The surface this binder covers is a short helical stretch and the loops around it, on a Tail Collar domain protein from Pseudomonadota. The binder is a nanobody, numbered sequentially along its chain rather than by an antibody scheme. Every structure and binding effect here comes from computation, not from the bench.

Target sequence: MDPILGMIALFSFPFQMEGWAPCDGRLLPIMQYQALYSLMGTTYGGDGQSTFGIPKMAAPAQGMSYQIALNGVYPQRA

Starting nanobody: QVQLVESGGGLVQPGGSLRLSCVASGFTSRNALMNWFRQAPGKEREFVAGVVLSRGSTYYADSVKGRFTVSRDDAKNTVYLQMNSLKPEDTGVYYCKRYDLSTNPSLWGQGTQVTVSS

This is the structural model for those sequences.
């Protein structure tokens, strides 16, 4: 089952899943992640020309991680 | 046969305006992004503005917000970039790029030159 692009989920492990990124506030290149950028813009940082940021979210417990889906089904707006 | 063709570039004085067009042909799906990128001499290609074709929502680089506007004419399969209050740093070759949201292939147009000279 494919995720929804840009969904954020909490996982019970600290390692990064393939196709996801930890919500650690890092910058991503727009050229590579255009679809995600079209949803988020520079809401979480970046220069909006080459880079944009993802949320920074502390995990609620040791050994857990919040991660954002870098790929997936493009969400529909109501 | 799929194709993107940009037009509308030219020479303009600072503070002037131009409207670029990107005509898309041969595509069967509207589940795509249409993005504008630009490349100044000696620099990497950078994002300018874009639109989600299926719903019309637009998004912009911070450097062009309030000055540039993306619009569409779906009957003509055309996306426009209205560029107002042009500055010398806006000089470059402007490319449209279509990114297919279902299959992930992308296609670049040939580009159109915009020159803003003081």
């Amino acid at each position: 089952m494919d995720p929804i692009l840009g969904m954020i989920a909490l996982f019970s492990f600290p390692f990064q899943m393939e196709g996801w990124a930890p919500c650690d506030g890092r910058l991503l290149p727009i050229m590579q992640y255009q679809a995600l950028y079209s949803l988020m813009g520079t809401t979480y940082g970046g220069d909006g020309q080459s880079t944009f940021g993802i949320p920074k979210m502390a995990a609620p417990a040791q050994g857990m991680s919040y991660q954002i889906a870098l790929n997936g089904v493009y969400p529909q707006r109501a | 046969q799929v194709q993107l063709v940009e037009s509308g570039g030219g020479l303009v004085q600072p503070g002037g305006s131009l409207r670029l067009s990107c005509v898309a042909s041969g595509f069967t799906s509207r589940n795509a992004l249409m993005n504008w990128f630009r490349q100044a001499p000696g620099k990497e290609r950078e994002f300018v503005a874009g639109v989600v074709l299926s719903r019309g929502s637009t998004y912009y680089a911070d450097s062009v917000k309030g000055r540039f506007t993306v619009s569409r004419d779906d009957a003509k399969n055309t996306v426009y970039l209205q560029m107002n209050s042009l500055k010398p740093e806006d000089t470059g070759v402007y490319y449209c790029k279509r990114y297919d949201l279902s299959t992930n292939p992308s296609l670049w147009g040939q580009g159109t030159q915009v020159t803003v000279s003081s």

Each trial swaps binder residues in the best design so far, the parent sequence. The starting design has no settled position on the target, so its contacts are unknown.

V52D, in CDR2: keep or toss, going by predicted binding?

Result: Toss; predicted binding worsens. The charged aspartate brings no clear docking, so contacts cannot tell us why.

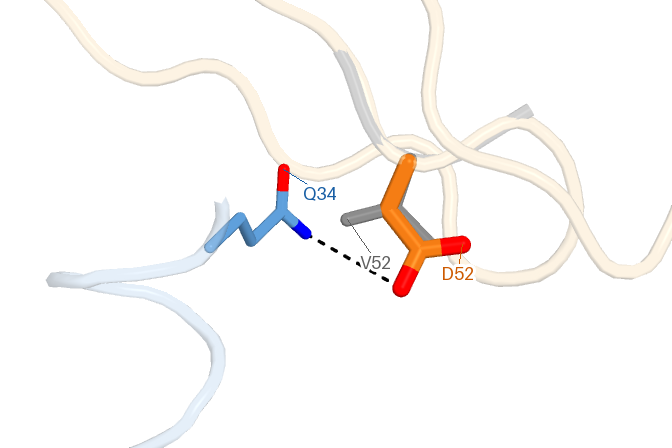
V52D near target Q34, with the old side chain gray, the new one orange and target residues blue. Throughout, dashed lines are the polar contacts of just the one model drawn; the discussion ignores those that don't recur across predictions.

Is the variant with L33I in CDR1 and Y59D in CDR2 predicted to bind weaker than the parent sequence, or stronger?

Result: Weaker, by prediction. Its placement is still uncertain, and we cannot separate the swaps.

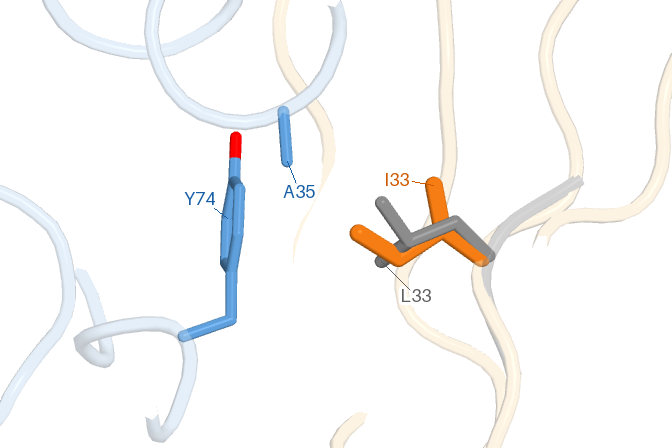
L33I with target A35 and Y74.

Would Y59S, which trades a ring for a small polar group, be a gain or a loss?

Result: A predicted loss. Tyrosine seems preferable, though no dependable structure shows why.

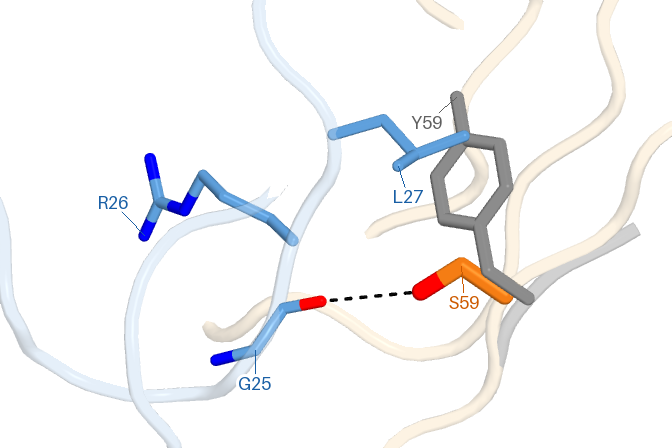
Y59S with target G25, R26 and L27.

Is modelled binding worse or better with S57Y, also in CDR2?

Result: Better, the prediction says, and S57Y joins the parent sequence. The binder now docks in a defined way, with Y57 lying against target R77 and hydrogen-bonding to it. Tyrosine offers arginine a flat ring and a hydroxyl, plausibly an anchor that serine is too short to provide.

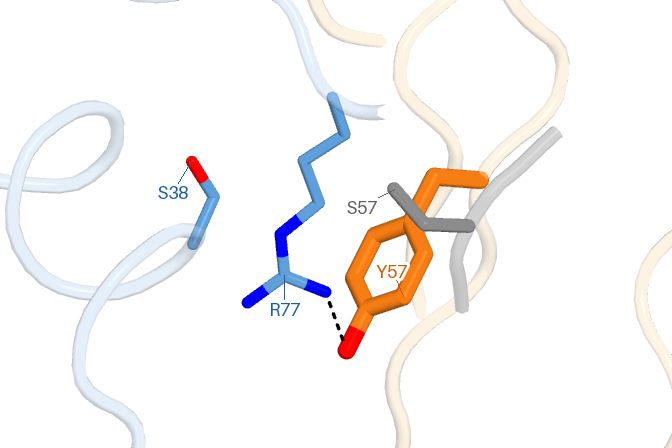
S57Y with target S38 and R77.

Binder L33 rests on target Q34, A35 and S38, and binder Y59 on S38. Are L33W and Y59V together expected to make the binder stickier?

Result: No, it is predicted to be less sticky. The binder sits differently: W33 meets target Q34 and Y37 and hydrogen-bonds to the Q34 backbone, while V59 touches I30. A new hydrogen bond may not repay a disturbed fit.

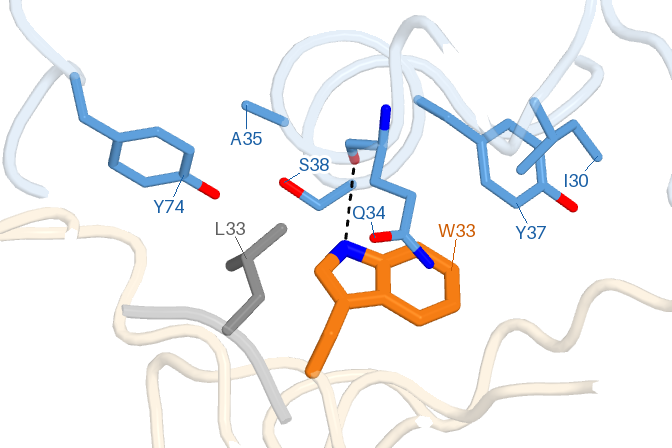
L33W with target I30, Q34, A35, Y37, S38 and Y74.

At those same helix contacts, does L33S with Y59R reduce computed affinity?

Result: Yes, predicted affinity falls sharply, and the docking becomes uncertain. Serine gives up nonpolar surface and arginine adds charge; either could be responsible.

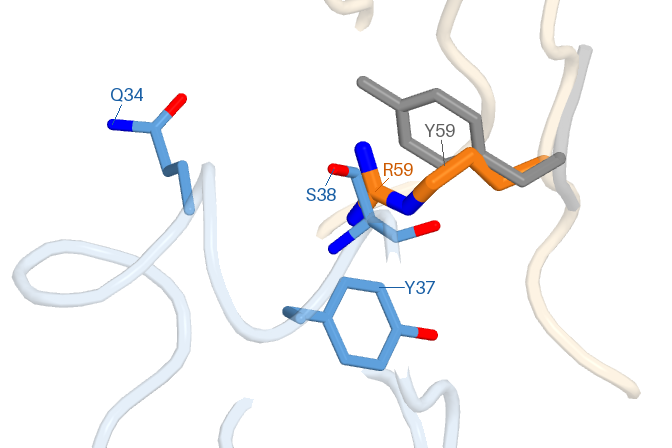
Y59R with target Q34, Y37 and S38.

Binder R55, in CDR2, hydrogen-bonds to the backbone of target R77. R55Q, together with L33Y at the helix: keep or toss?

Result: Toss; modelled binding worsens greatly, with no reliable placement. A ring may fit poorly in leucine's space, or the lost positive charge may matter.

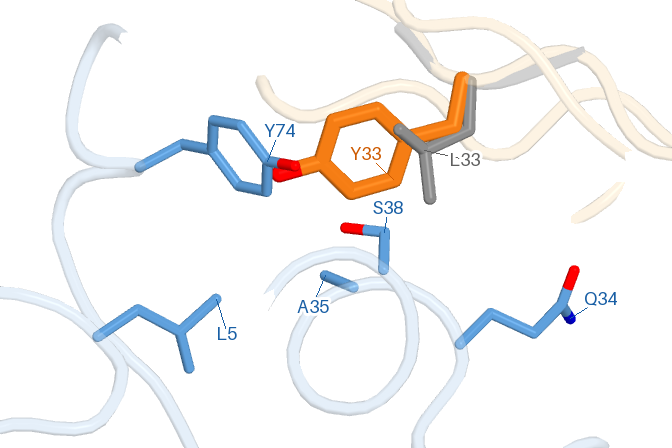
L33Y with target L5, Q34, A35, S38 and Y74.

Binder V52 lies against target Y74. Is the variant with V52Y, and L33V at the helix, expected to bind weaker or stronger?

Result: Much weaker, as computed. No stable arrangement emerges. Shrinking one nonpolar contact while enlarging its neighbour could spoil the fit at either place.

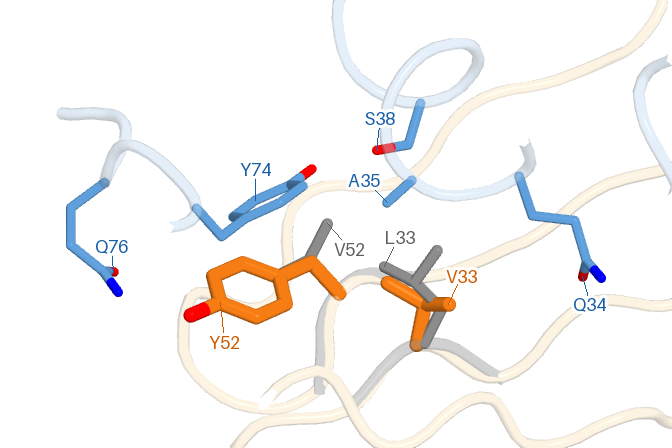
L33V and V52Y with target Q34, A35, S38, Y74 and Q76.

In CDR3, binder L101 also touches target Y74. Would L101F be a gain or a loss?

Result: A large predicted loss, leaving the docking unresolved. Aromatic rings can pair well, but this spot may not suit phenylalanine's rigid shape.

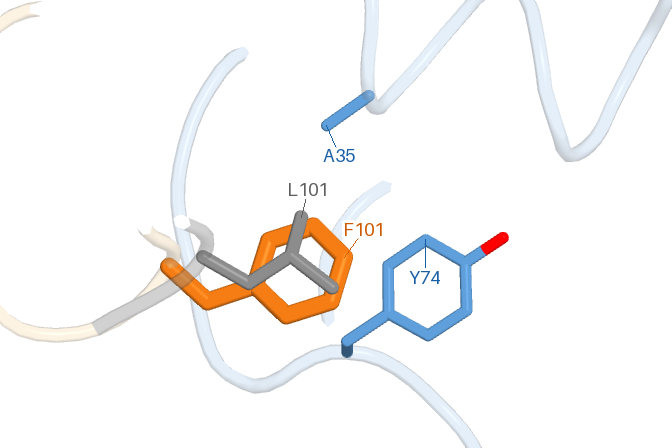
L101F with target A35 and Y74.

Also in CDR3, K97 presses on target Q34 and Y99 on target A35. Is predicted binding worse or better with K97I and Y99G?

Result: Far worse, as modelled, and the binder no longer settles. Glycine removes a ring and loosens the loop, a plausible cause, though this pair cannot establish it.

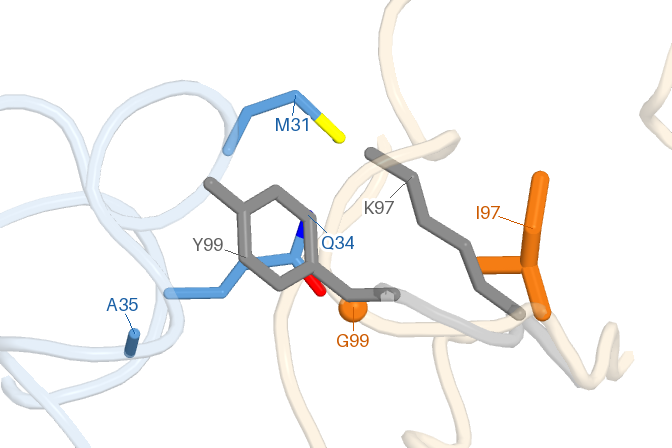
Y99G and K97I with target M31, Q34 and A35.

Binder N35, in CDR1, hydrogen-bonds to target Q34, as R55 does to the target R77 backbone. Are N35L and R55N predicted to make the binder stickier?

Result: No, it is expected to be less sticky, with an uncertain placement. Leucine's side chain cannot hydrogen-bond, and asparagine has less reach than arginine, so both links may suffer.

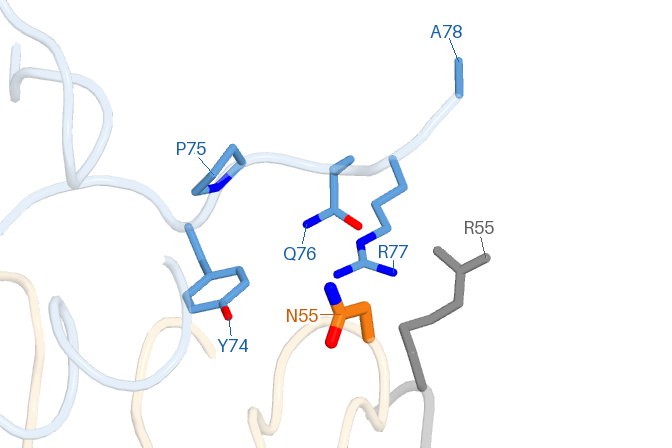
R55N with target Y74, P75, Q76, R77 and A78.

Y59 covers target S38, and L101 meets target Y74. Does exchanging their side chains, Y59L with L101Y, reduce predicted affinity?

Result: Yes, computed affinity drops steeply, and no clear complex appears. This echoes the earlier ring at 101, although Y59L may contribute.

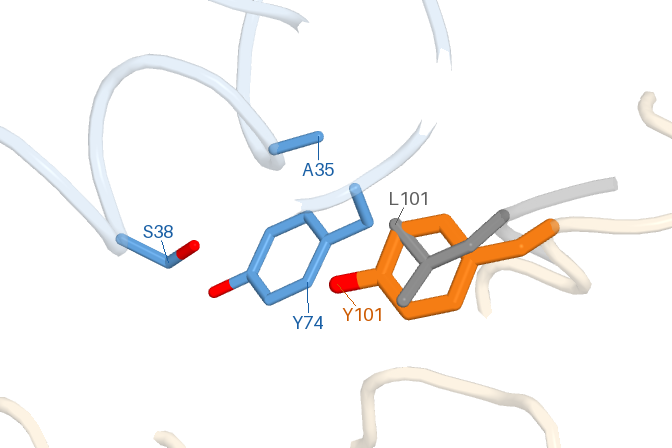
L101Y with target A35, S38 and Y74.

L101K, at the same contact with target Y74: keep or toss?

Result: Toss; expected binding worsens greatly. The docking is lost, perhaps because a charged tip suits this nonpolar contact poorly.

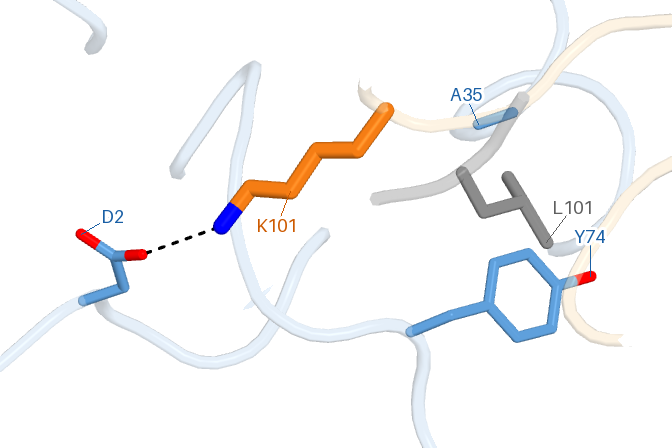
L101K with target D2, A35 and Y74.

Is the L101I variant, with leucine's isomer beside target Y74, predicted to bind weaker or stronger?

Result: Weaker, as modelled, again without a firm placement. Isoleucine is just as large and oily but branches nearer the backbone, which suggests that shape matters here.

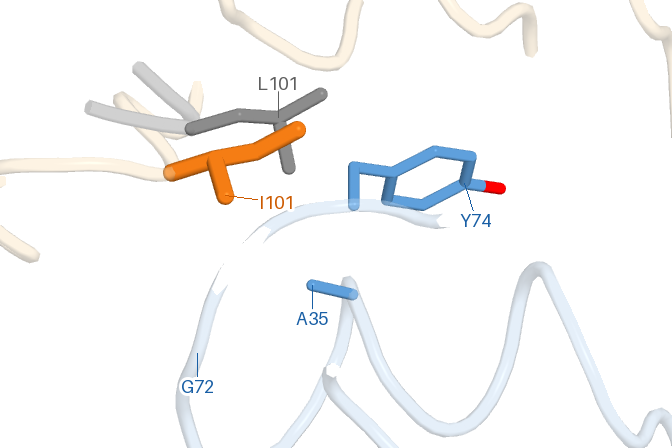
L101I with target A35, G72 and Y74.

In CDR2, S54 only grazes target Q76, while R55 holds the target R77 backbone. Would S54R with R55K be a gain or a loss?

Result: A predicted gain, and both enter the parent sequence. R54 and K55 both lie against target Q76, the hydrogen bond from 55 disappears, and binder N31 forms one to Q76. Long side chains may cover this loop better, but neither swap earns the credit alone.

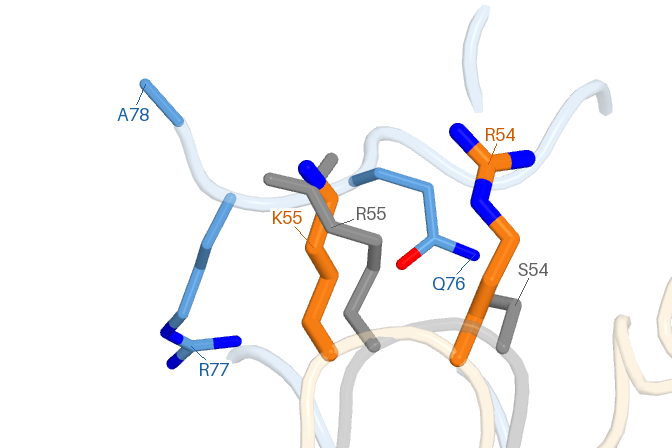
S54R and R55K with target Q76, R77 and A78.

Binder K97 leans on target Q34. Is computed binding worse or better with K97V?

Result: Better, by prediction, so K97V is carried forward. Valine itself hardly reaches Q34. Yet binder F37 now meets target I30, binder L101 reaches target A35, and binder S106 hydrogen-bonds to Q34, while the N31 bond is lost. Removing a long, charged side chain may let the helix settle closer. The earlier loss with K97I may therefore owe more to its partner, Y99G.

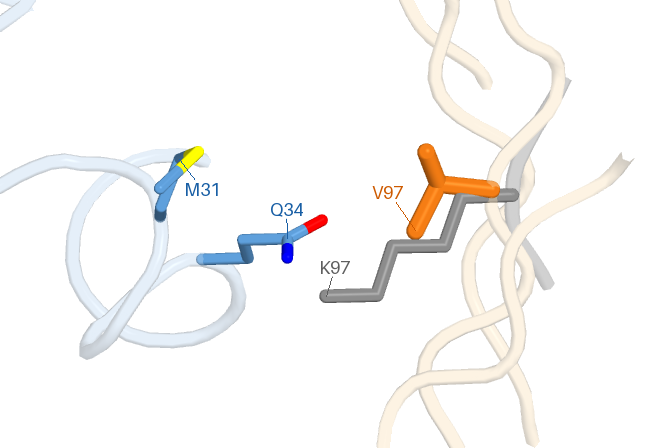
K97V with target M31 and Q34.

Binder Y99 now spans target Q34 and A35. Is Y99P expected to make the binder stickier?

Result: No, it is predicted to be far less sticky, and the docking becomes unclear. Proline constrains the loop where glycine would free it, yet both remove the aromatic ring, pointing to its packing as important.

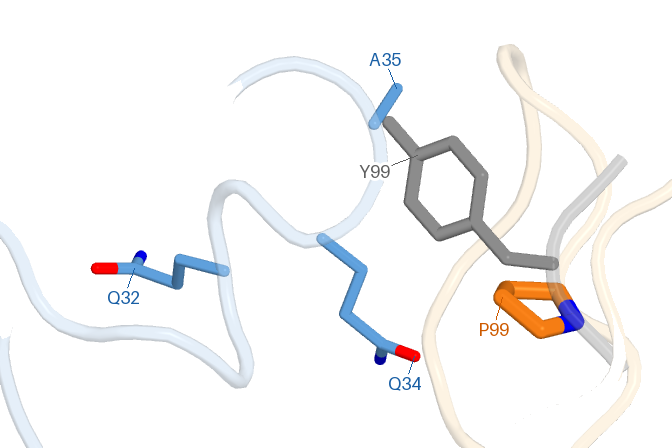
Y99P with target Q32, Q34 and A35.

Binder N104, in CDR3, just brushes target N71. Does N104G reduce modelled affinity?

Result: No, predicted affinity stays about the same, and the parent sequence stands. Glycine makes no lasting contact, while binder N31 regains its hydrogen bond to target Q76. The asparagine at 104 seems to contribute little.

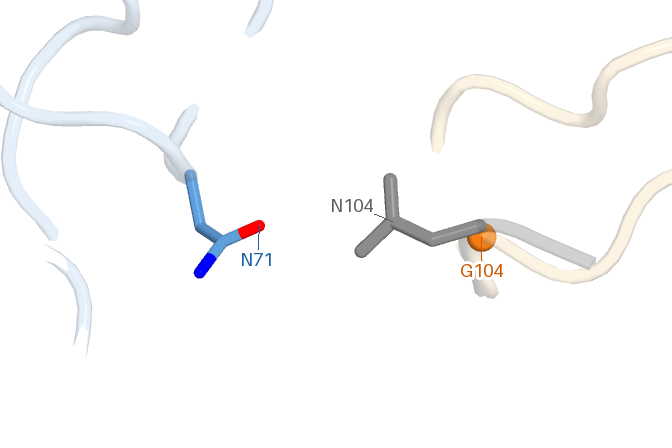
N104G with target N71.

The best design carries S54R, R55K, S57Y and K97V. It is predicted to bind far better than the start, though its modelled interface is only moderately certain.

Final nanobody: QVQLVESGGGLVQPGGSLRLSCVASGFTSRNALMNWFRQAPGKEREFVAGVVLRKGYTYYADSVKGRFTVSRDDAKNTVYLQMNSLKPEDTGVYYCVRYDLSTNPSLWGQGTQVTVSS

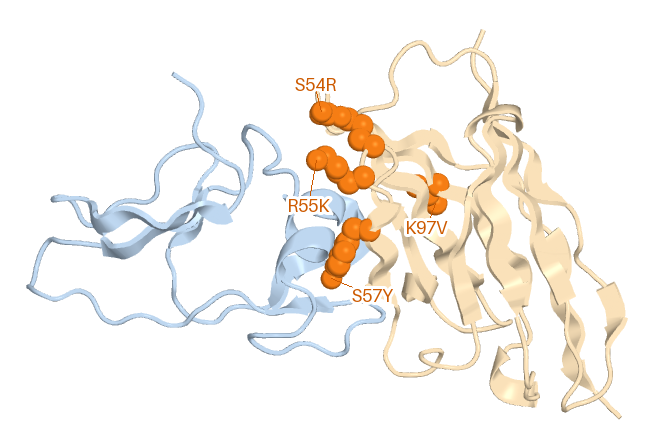
The final complex, with the target pale blue, the binder pale orange and the side chains changed from the start as orange spheres.

So what does this target want? At its helix, the predictions favor close packing around Q34, A35 and S38 from binder L33, Y59 and Y99, with polar N35 and S106 hydrogen-bonding to Q34 and valine rather than lysine at 97. The binder's framework extends the patch: F37, R45, F47 and W108 between them cover target I30, M31 and Y37, while E46 and the F47 backbone hydrogen-bond to target Q49. These framework positions and S106 go untested.

Along the target's last loop, the predictions favor nonpolar V52 and L101 against Y74, the long pair R54 and K55 against Q76, and tyrosine at 57 against R77. They disfavor a ring, a charge or even isoleucine at 101, and removing the ring at 99. Every variant that replaces L33 or Y59 also fares worse, though L33 never changes alone, so the modelled fit argues for leaving both in place.